# Nanobody mutants against a Bifidobacterium transcription regulator

Target, a transcription regulator from Bifidobacterium: MRLVLQQMTYFVAVVEEGTFLRAAERCNISQSAISQQIKALEGRLGVPLLRRSGRGFELTEAGEYFYNRSRSLLRSVDTLTKRTREIGDQAHSSLAVGYLHLSARLNSCKR

Starting nanobody, numbered sequentially along the chain: QVQLQESGGGLVQPGGSLRLSCAASGTTISDDYHGWYRQAPGKERELVASISIRGTTNYAESVEGRFTISRDNVKNTLYLQMNSLKPEDTAMYYCRDVYYSSWGQGTQVTVSS

Predicted structure:
Amino acid sequence: MRLVLQQMTYFVAVVEEGTFLRAAERCNISQSAISQQIKALEGRLGVPLLRRSGRGFELTEAGEYFYNRSRSLLRSVDTLTKRTREIGDQAHSSLAVGYLHLSARLNSCKR
Amino acid sequence: QVQLQESGGGLVQPGGSLRLSCAASGTTISDDYHGWYRQAPGKERELVASISIRGTTNYAESVEGRFTISRDNVKNTLYLQMNSLKPEDTAMYYCRDVYYSSWGQGTQVTVSS
Repeated sequence: MRLVLQQMTYFVAVVEEGTFLRAAERCNISQSAISQQIKALEGRLGVPLLRRSGRGFELTEAGEYFYNRSRSLLRSVDTLTKRTREIGDQAHSSLAVGYLHLSARLNSCKR
Repeated sequence: QVQLQESGGGLVQPGGSLRLSCAASGTTISDDYHGWYRQAPGKERELVASISIRGTTNYAESVEGRFTISRDNVKNTLYLQMNSLKPEDTAMYYCRDVYYSSWGQGTQVTVSS
């Protein structure tokens, strides 16, 4: 089973913002799209991460675990990306034009 | 070490108000997702109110419009303002820090005529 880092980023945004609407705005996608991505993530994991509560949602026990671990993992990916770029810039510091970098995929959501 | 200490519970008449406090140490309230939960005798613990890192609040239908969750980042304290209290609100109330999976000891709220 392969996890999609983008779906992790969407899930973390939903939890941090507290609503699908604000998470979708943060990630520059539609509310229906982020909702479908969360459902797809739950399908990959075989368990729900969120459940309906009041007018919003609450985290399941699995959702709490996944959120906590995903926060830490995404920070590590950020560090990996930054350190890789720093090392590459030191080796080829004269050219930085036209590169497509890993963080663009992971930063589809604003911080 | 994360410690959560609830206070502010007590005995109150129907229609009354209470404010619960949850003082946190070893963690920063604004960095984590928090909630207030309650458990009445013979029932499962249920979420009453939550506040996201960005400040978005959510409430159980049974308390919507009567309860307000808030936080004071200077005092590192989570609050639950409970108005228009009903006998059905009688329960042990707990605060929870989701990141550390930590619970407080709880504070009893009893609403009786």

All structures and shifts in binding here are computed, not measured.

## Methionine in place of Ile53, leucine in place of Arg96

The binder's Ile53, in CDR2, rests against target Glu16, and its Arg96, in CDR3, forms a salt bridge with target Glu64. Predicted affinity annotation: a steep decline from the starting design, which remains the incumbent. No reliable pose emerges. Leucine cannot pair with glutamate, but either change could be responsible.

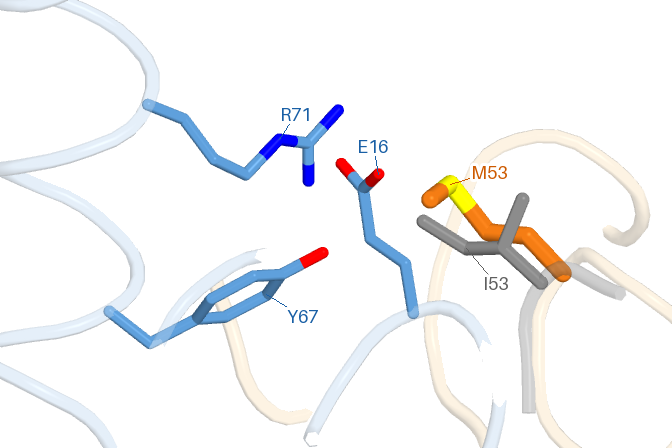
Methionine in place of Ile53, overlaid on the earlier pose near Glu16, with the old side chain gray, the new one orange and target residues blue. Only one of the repeated predictions is pictured each time, with dashes for its possible hydrogen bonds; only those that persist from model to model count as bonds in the text.

## Arginine in place of Tyr33

Tyr33, in CDR1, only grazes target Val15, Phe57 and Glu58. Arginine here leaves the nanobody a much weaker predicted binder. The mutant has no dependable pose, so contacts offer no explanation.

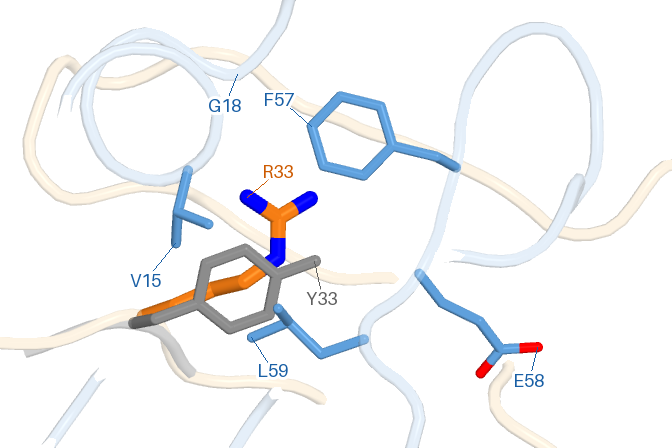
Arginine in place of Tyr33, overlaid on the earlier pose near target Val15, Phe57 and Glu58.

## Arginine in place of Tyr33, threonine in place of Tyr99

The same CDR1 change joins one at CDR3's Tyr99, which lies against target Asn68 and Arg71 and hydrogen-bonds to Asn68 through its backbone. Predicted binding after both changes is stronger, and this mutant becomes the incumbent.

Arg33 hydrogen-bonds to the backbone of target Val15 and forms a salt bridge with target Glu58, while Thr99 keeps only the packing against Asn68. Since arginine alone fares badly, its effect depends on position 99. Perhaps removing the bulky ring lets the loops settle differently.

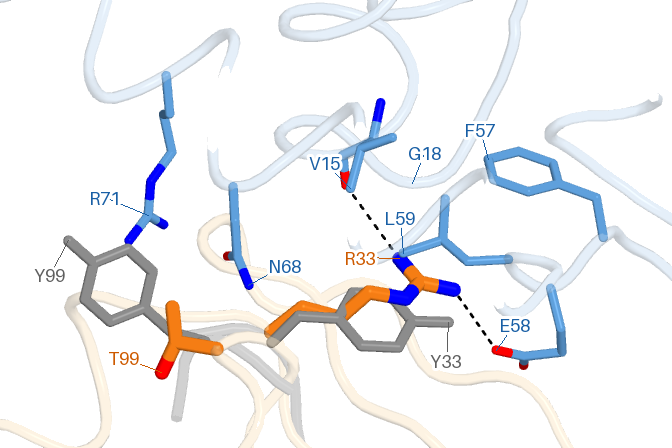
Arginine in place of Tyr33 and threonine in place of Tyr99, with target Val15, Glu58, Asn68 and Arg71.

## Histidine in place of Arg96

Arg96 still pairs with target Glu64. Under this change, the interface is expected to become far weaker. No credible pose is found. Histidine is shorter and mostly neutral, so it probably cannot sustain the salt bridge.

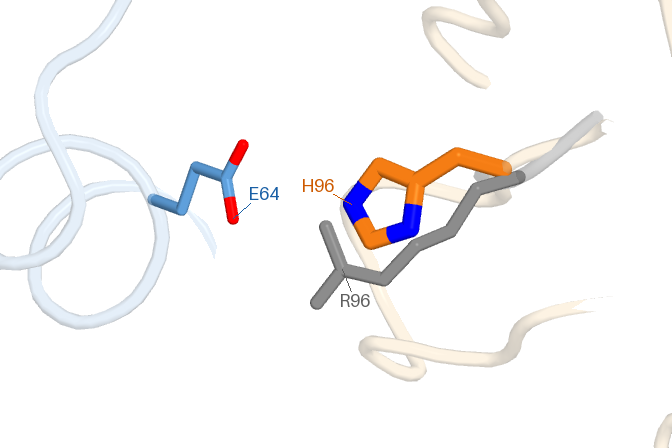
Histidine in place of Arg96, overlaid on the earlier pose beside target Glu64.

## Lysine in place of Thr99

Thr99 sits against target Asn68. Where lysine is introduced, predicted affinity climbs, and the change is kept. Lys99 merely brushes Asn68, so direct contacts do not account for the gain. Added positive charge may suit a site rich in glutamates.

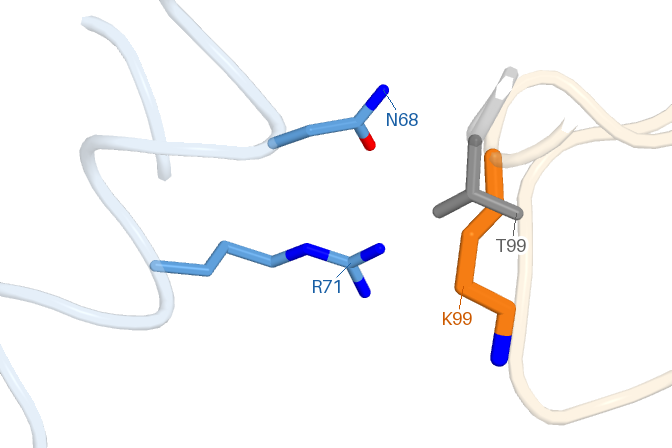
Lysine in place of Thr99, with target Asn68 and Arg71.

## Threonine in place of Ile53, isoleucine in place of Thr56

Ile53 leans on target Glu16. Thr56, also in CDR2, lies against target Gly18 and hydrogen-bonds to target Arg22 and the Glu17 backbone. In this mutant, modelled recognition of the target is far poorer than in the incumbent. The pose is unresolved. One change shrinks a packing group and the other removes a hydroxyl, and either could matter.

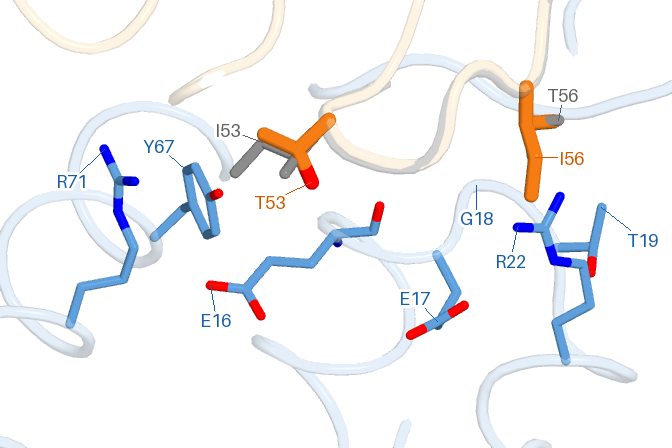
Threonine in place of Ile53 and isoleucine in place of Thr56, overlaid on the earlier pose near target Glu16, Glu17, Gly18 and Arg22.

## Threonine in place of Arg33, alanine in place of Val98

In the incumbent, Arg33 hydrogen-bonds to the backbone of target Phe57 and touches target Leu59. CDR3's Val98 nestles against target Glu64 and Tyr67, with a backbone hydrogen bond to target Asn68. Predicted affinity annotation: a large decline from the incumbent. No trustworthy pose remains, possibly because both replacements are too short to preserve the side-chain contacts.

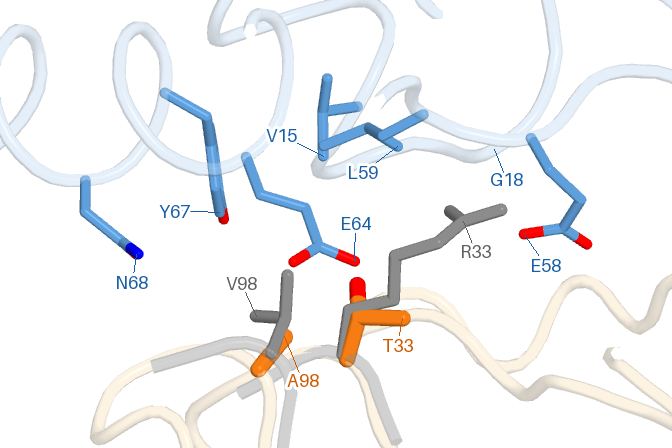
Threonine in place of Arg33 and alanine in place of Val98, overlaid on the earlier pose near target Leu59, Glu64, Tyr67 and Asn68.

## Alanine in place of Ser52

Ser52, in CDR2, hydrogen-bonds to the backbones of target Glu16 and Glu17. Alanine leaves the nanobody a stronger predicted binder and is carried forward.

Ala52 only skims the target from Val15 to Gly18, and Arg33 loses its contact with target Leu59. These losses do not explain the gain, though the serine's bonds may not have repaid the cost of stripping water from its hydroxyl.

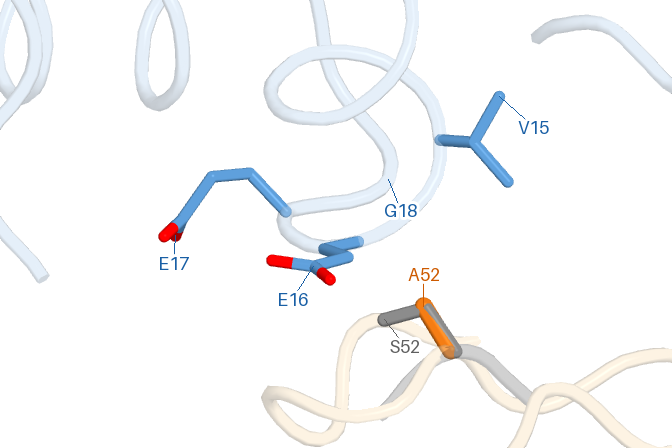
Alanine in place of Ser52, with target Val15 through Gly18.

## Isoleucine in place of Thr56, leucine in place of Arg96

Thr56 bonds to the backbone of target Glu17 and touches target Gly18, while Arg96 pairs with target Glu64. Predicted binding after these changes is much weaker, and no pose is convincing. Both put hydrocarbon where a polar group has a partner, a likely cost that cannot be divided between them.

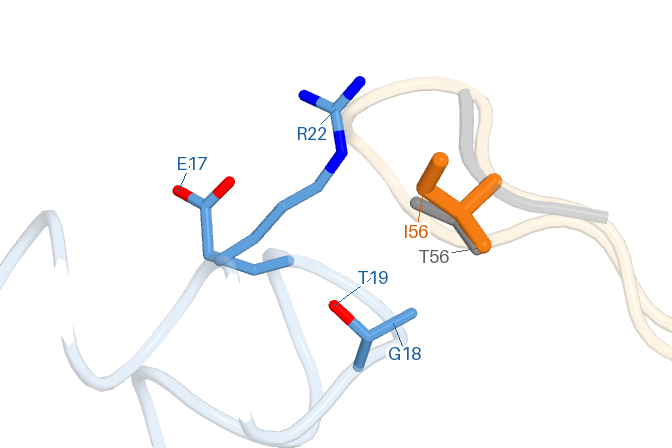
Isoleucine in place of Thr56, near target Glu17 and Gly18.

## Serine in place of Asp32, lysine in place of Arg96

Both old residues form salt bridges, CDR1's Asp32 with target Arg71 and Arg96 with target Glu64. Under these changes, the interface is predicted to become stronger, giving a new incumbent.

Lys96 preserves its bridge, whereas Ser32 makes no lasting contact and the binder's Asp31 loses its backbone bond to Arg71. In CDR3, Ser101 gains a hydrogen bond to target Glu64, and the Lys99 backbone gains one to target Asn68, although Lys99 now sits near the like-charged Arg71. A better-seated CDR3 may outweigh the CDR1 losses, but neither change can be credited alone.

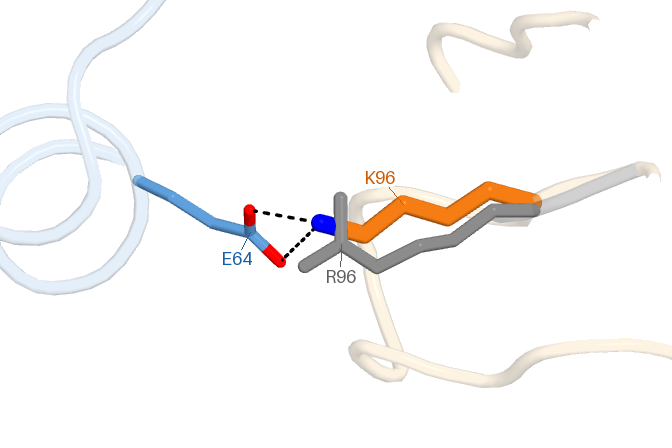
Lysine in place of Arg96, with target Glu64.

## Glutamine in place of Thr56, proline in place of Tyr59

Thr56 engages target Glu17 and Gly18, while Tyr59, in CDR2, has only glancing contact with target Gly54 and Arg55. Where both changes are made, predicted affinity is roughly preserved, and the incumbent stays.

Gln56 lies along target Gly18, Thr19 and Arg22, hydrogen-bonding to the last. Pro59 grazes Gly54, and the binder's own Glu64 now meets target Arg55. The new contacts may offset the lost bond to Glu17.

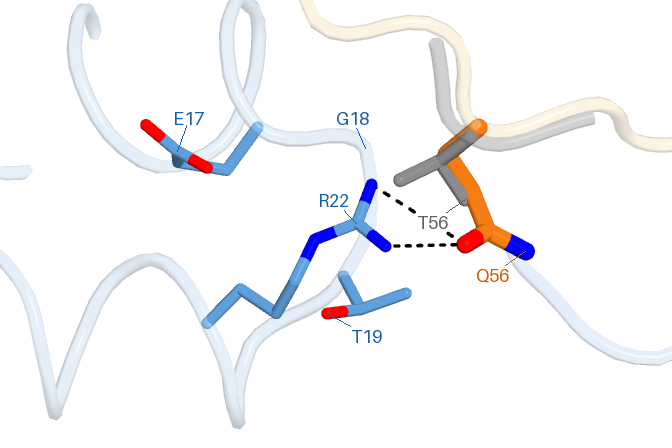
Glutamine in place of Thr56, with target Glu17, Gly18, Thr19 and Arg22.

## Leucine in place of Arg33, leucine in place of Tyr59

Arg33 now hydrogen-bonds to the backbone of target Val15, and Tyr59 skims target Gly54 and Arg55. In this mutant, predicted recognition is far poorer than in the incumbent. No pose is secure. Losing the arginine's bond is a plausible cause, though the second leucine may contribute.

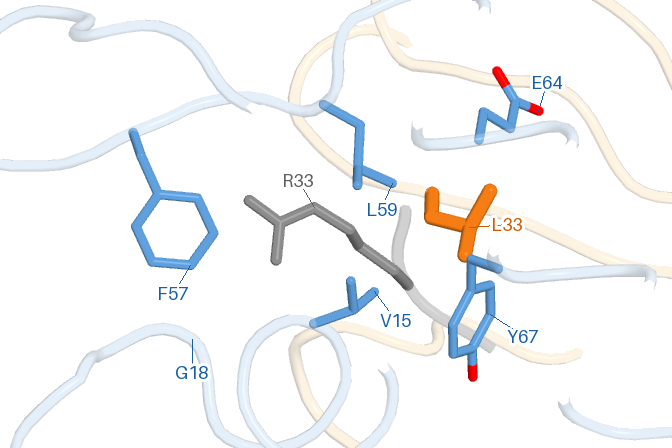
Leucine in place of Arg33, near target Val15, Phe57 and Leu59.

## Lysine in place of Asn58

Asn58, in CDR2, hydrogen-bonds to the backbones of target Ser53 and Gly56. Predicted affinity annotation: a sharp decline from the incumbent. The mutant lacks a reliable pose. A compact amide can both donate and accept hydrogen bonds, and the longer, donor-only lysine probably fits this target loop poorly.

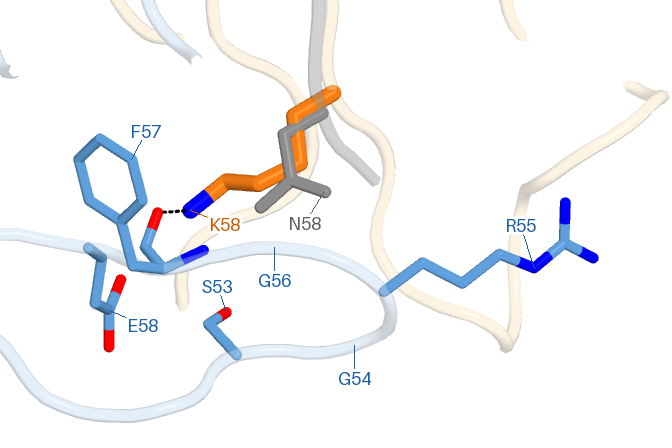
Lysine in place of Asn58, beside target Ser53 through Glu58.

## Leucine in place of Arg33, methionine in place of Ile53

Arg33 bonds to target Val15, and Ile53 rests on target Glu16. The pair of changes leaves the nanobody a far weaker predicted binder.

Leu33 touches target Leu59, Met53 keeps the Glu16 packing and adds a backbone-to-backbone bond, and the binder's Asn58 settles against target Gly56. However, the Val15 bond is gone, the binder's Arg54 stops packing against Glu16, and Lys99 loses its bond to target Asn68. The new contacts apparently cannot compensate.

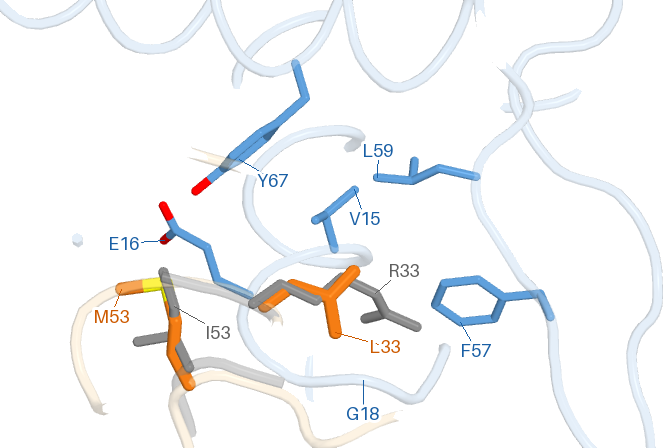
Leucine in place of Arg33 and methionine in place of Ile53, with target Val15, Glu16 and Leu59.

## Proline in place of Arg54, arginine in place of Thr56

CDR2's Arg54 lies against target Glu16 and Glu17, with a backbone-to-backbone bond to the first and a salt bridge to the second, close to the like-charged target Arg22. Thr56 engages target Glu17 and Gly18. Predicted binding after these changes is much weaker.

Pro54 only touches Glu17, and Arg56 only target Thr19. Lys99 trades its bond to target Asn68 for packing on target Arg71, while Ser101 bonds to Asn68. Losing the polar links at both positions probably loosens CDR2.

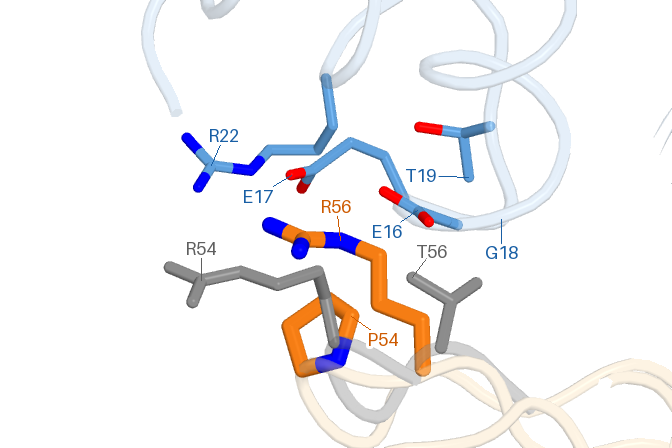
Proline in place of Arg54 and arginine in place of Thr56, with target Glu16 through Thr19 and Arg22.

## Glycine in place of Arg54

Arg54 holds target Glu16 through its backbone and target Glu17 through its charge. Under this change, the interface is expected to become weaker. Gly54 keeps the Glu16 bond and gains a backbone bond to target Arg22, but the salt bridge and packing vanish. They seem worth more than relief from the repulsion with Arg22.

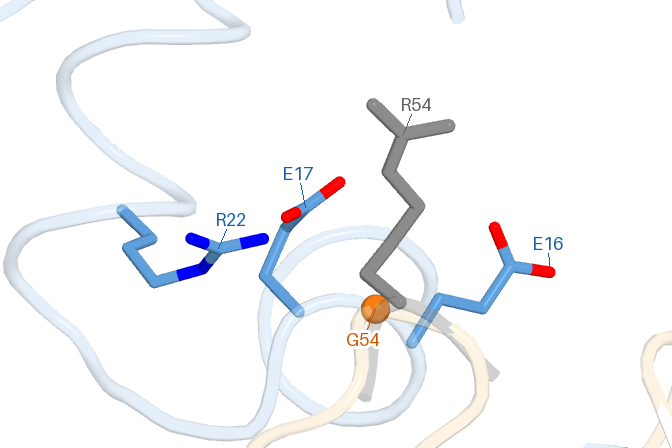
Glycine in place of Arg54, with target Glu16, Glu17 and Arg22.

## The final design

The best design carries Ser32, Arg33, Ala52, Lys96 and Lys99. It has a confidently modelled interface and is predicted to bind far better than the start.

Final sequence: QVQLQESGGGLVQPGGSLRLSCAASGTTISDSRHGWYRQAPGKERELVASIAIRGTTNYAESVEGRFTISRDNVKNTLYLQMNSLKPEDTAMYYCKDVKYSSWGQGTQVTVSS

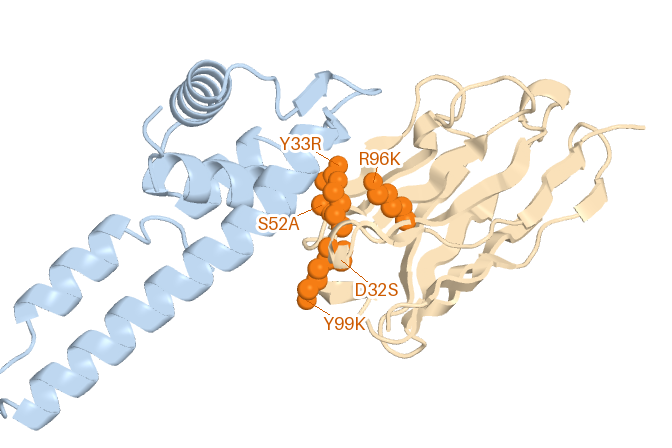
The final complex, with the target pale blue, the binder pale orange and the changed side chains as orange spheres.

## What this target wants

The predictions favor two positive anchors on the binder: arginine at 54 for target Glu17, and lysine or arginine at 96 for target Glu64. Around them, CDR2 grips the target's backbone, with a polar residue at 56 and asparagine at 58, while alanine outperforms serine at 52. Ile53, Val98 and framework Leu47 pack against target Glu16, Glu64 and Glu58, respectively, and Ser101 adds a bond to Glu64. Arginine at 33 reaches the backbone of target Val15, but is favored only once Tyr99 is replaced, with lysine preferred to threonine at 99. The salt bridge from Asp32 appears dispensable.

The predictions disfavor histidine at 96, lysine at 58 and glycine at 54. Hydrophobic replacements at 33, 56 and 96, and changes to Ile53, also fare badly, although each appears only alongside another change.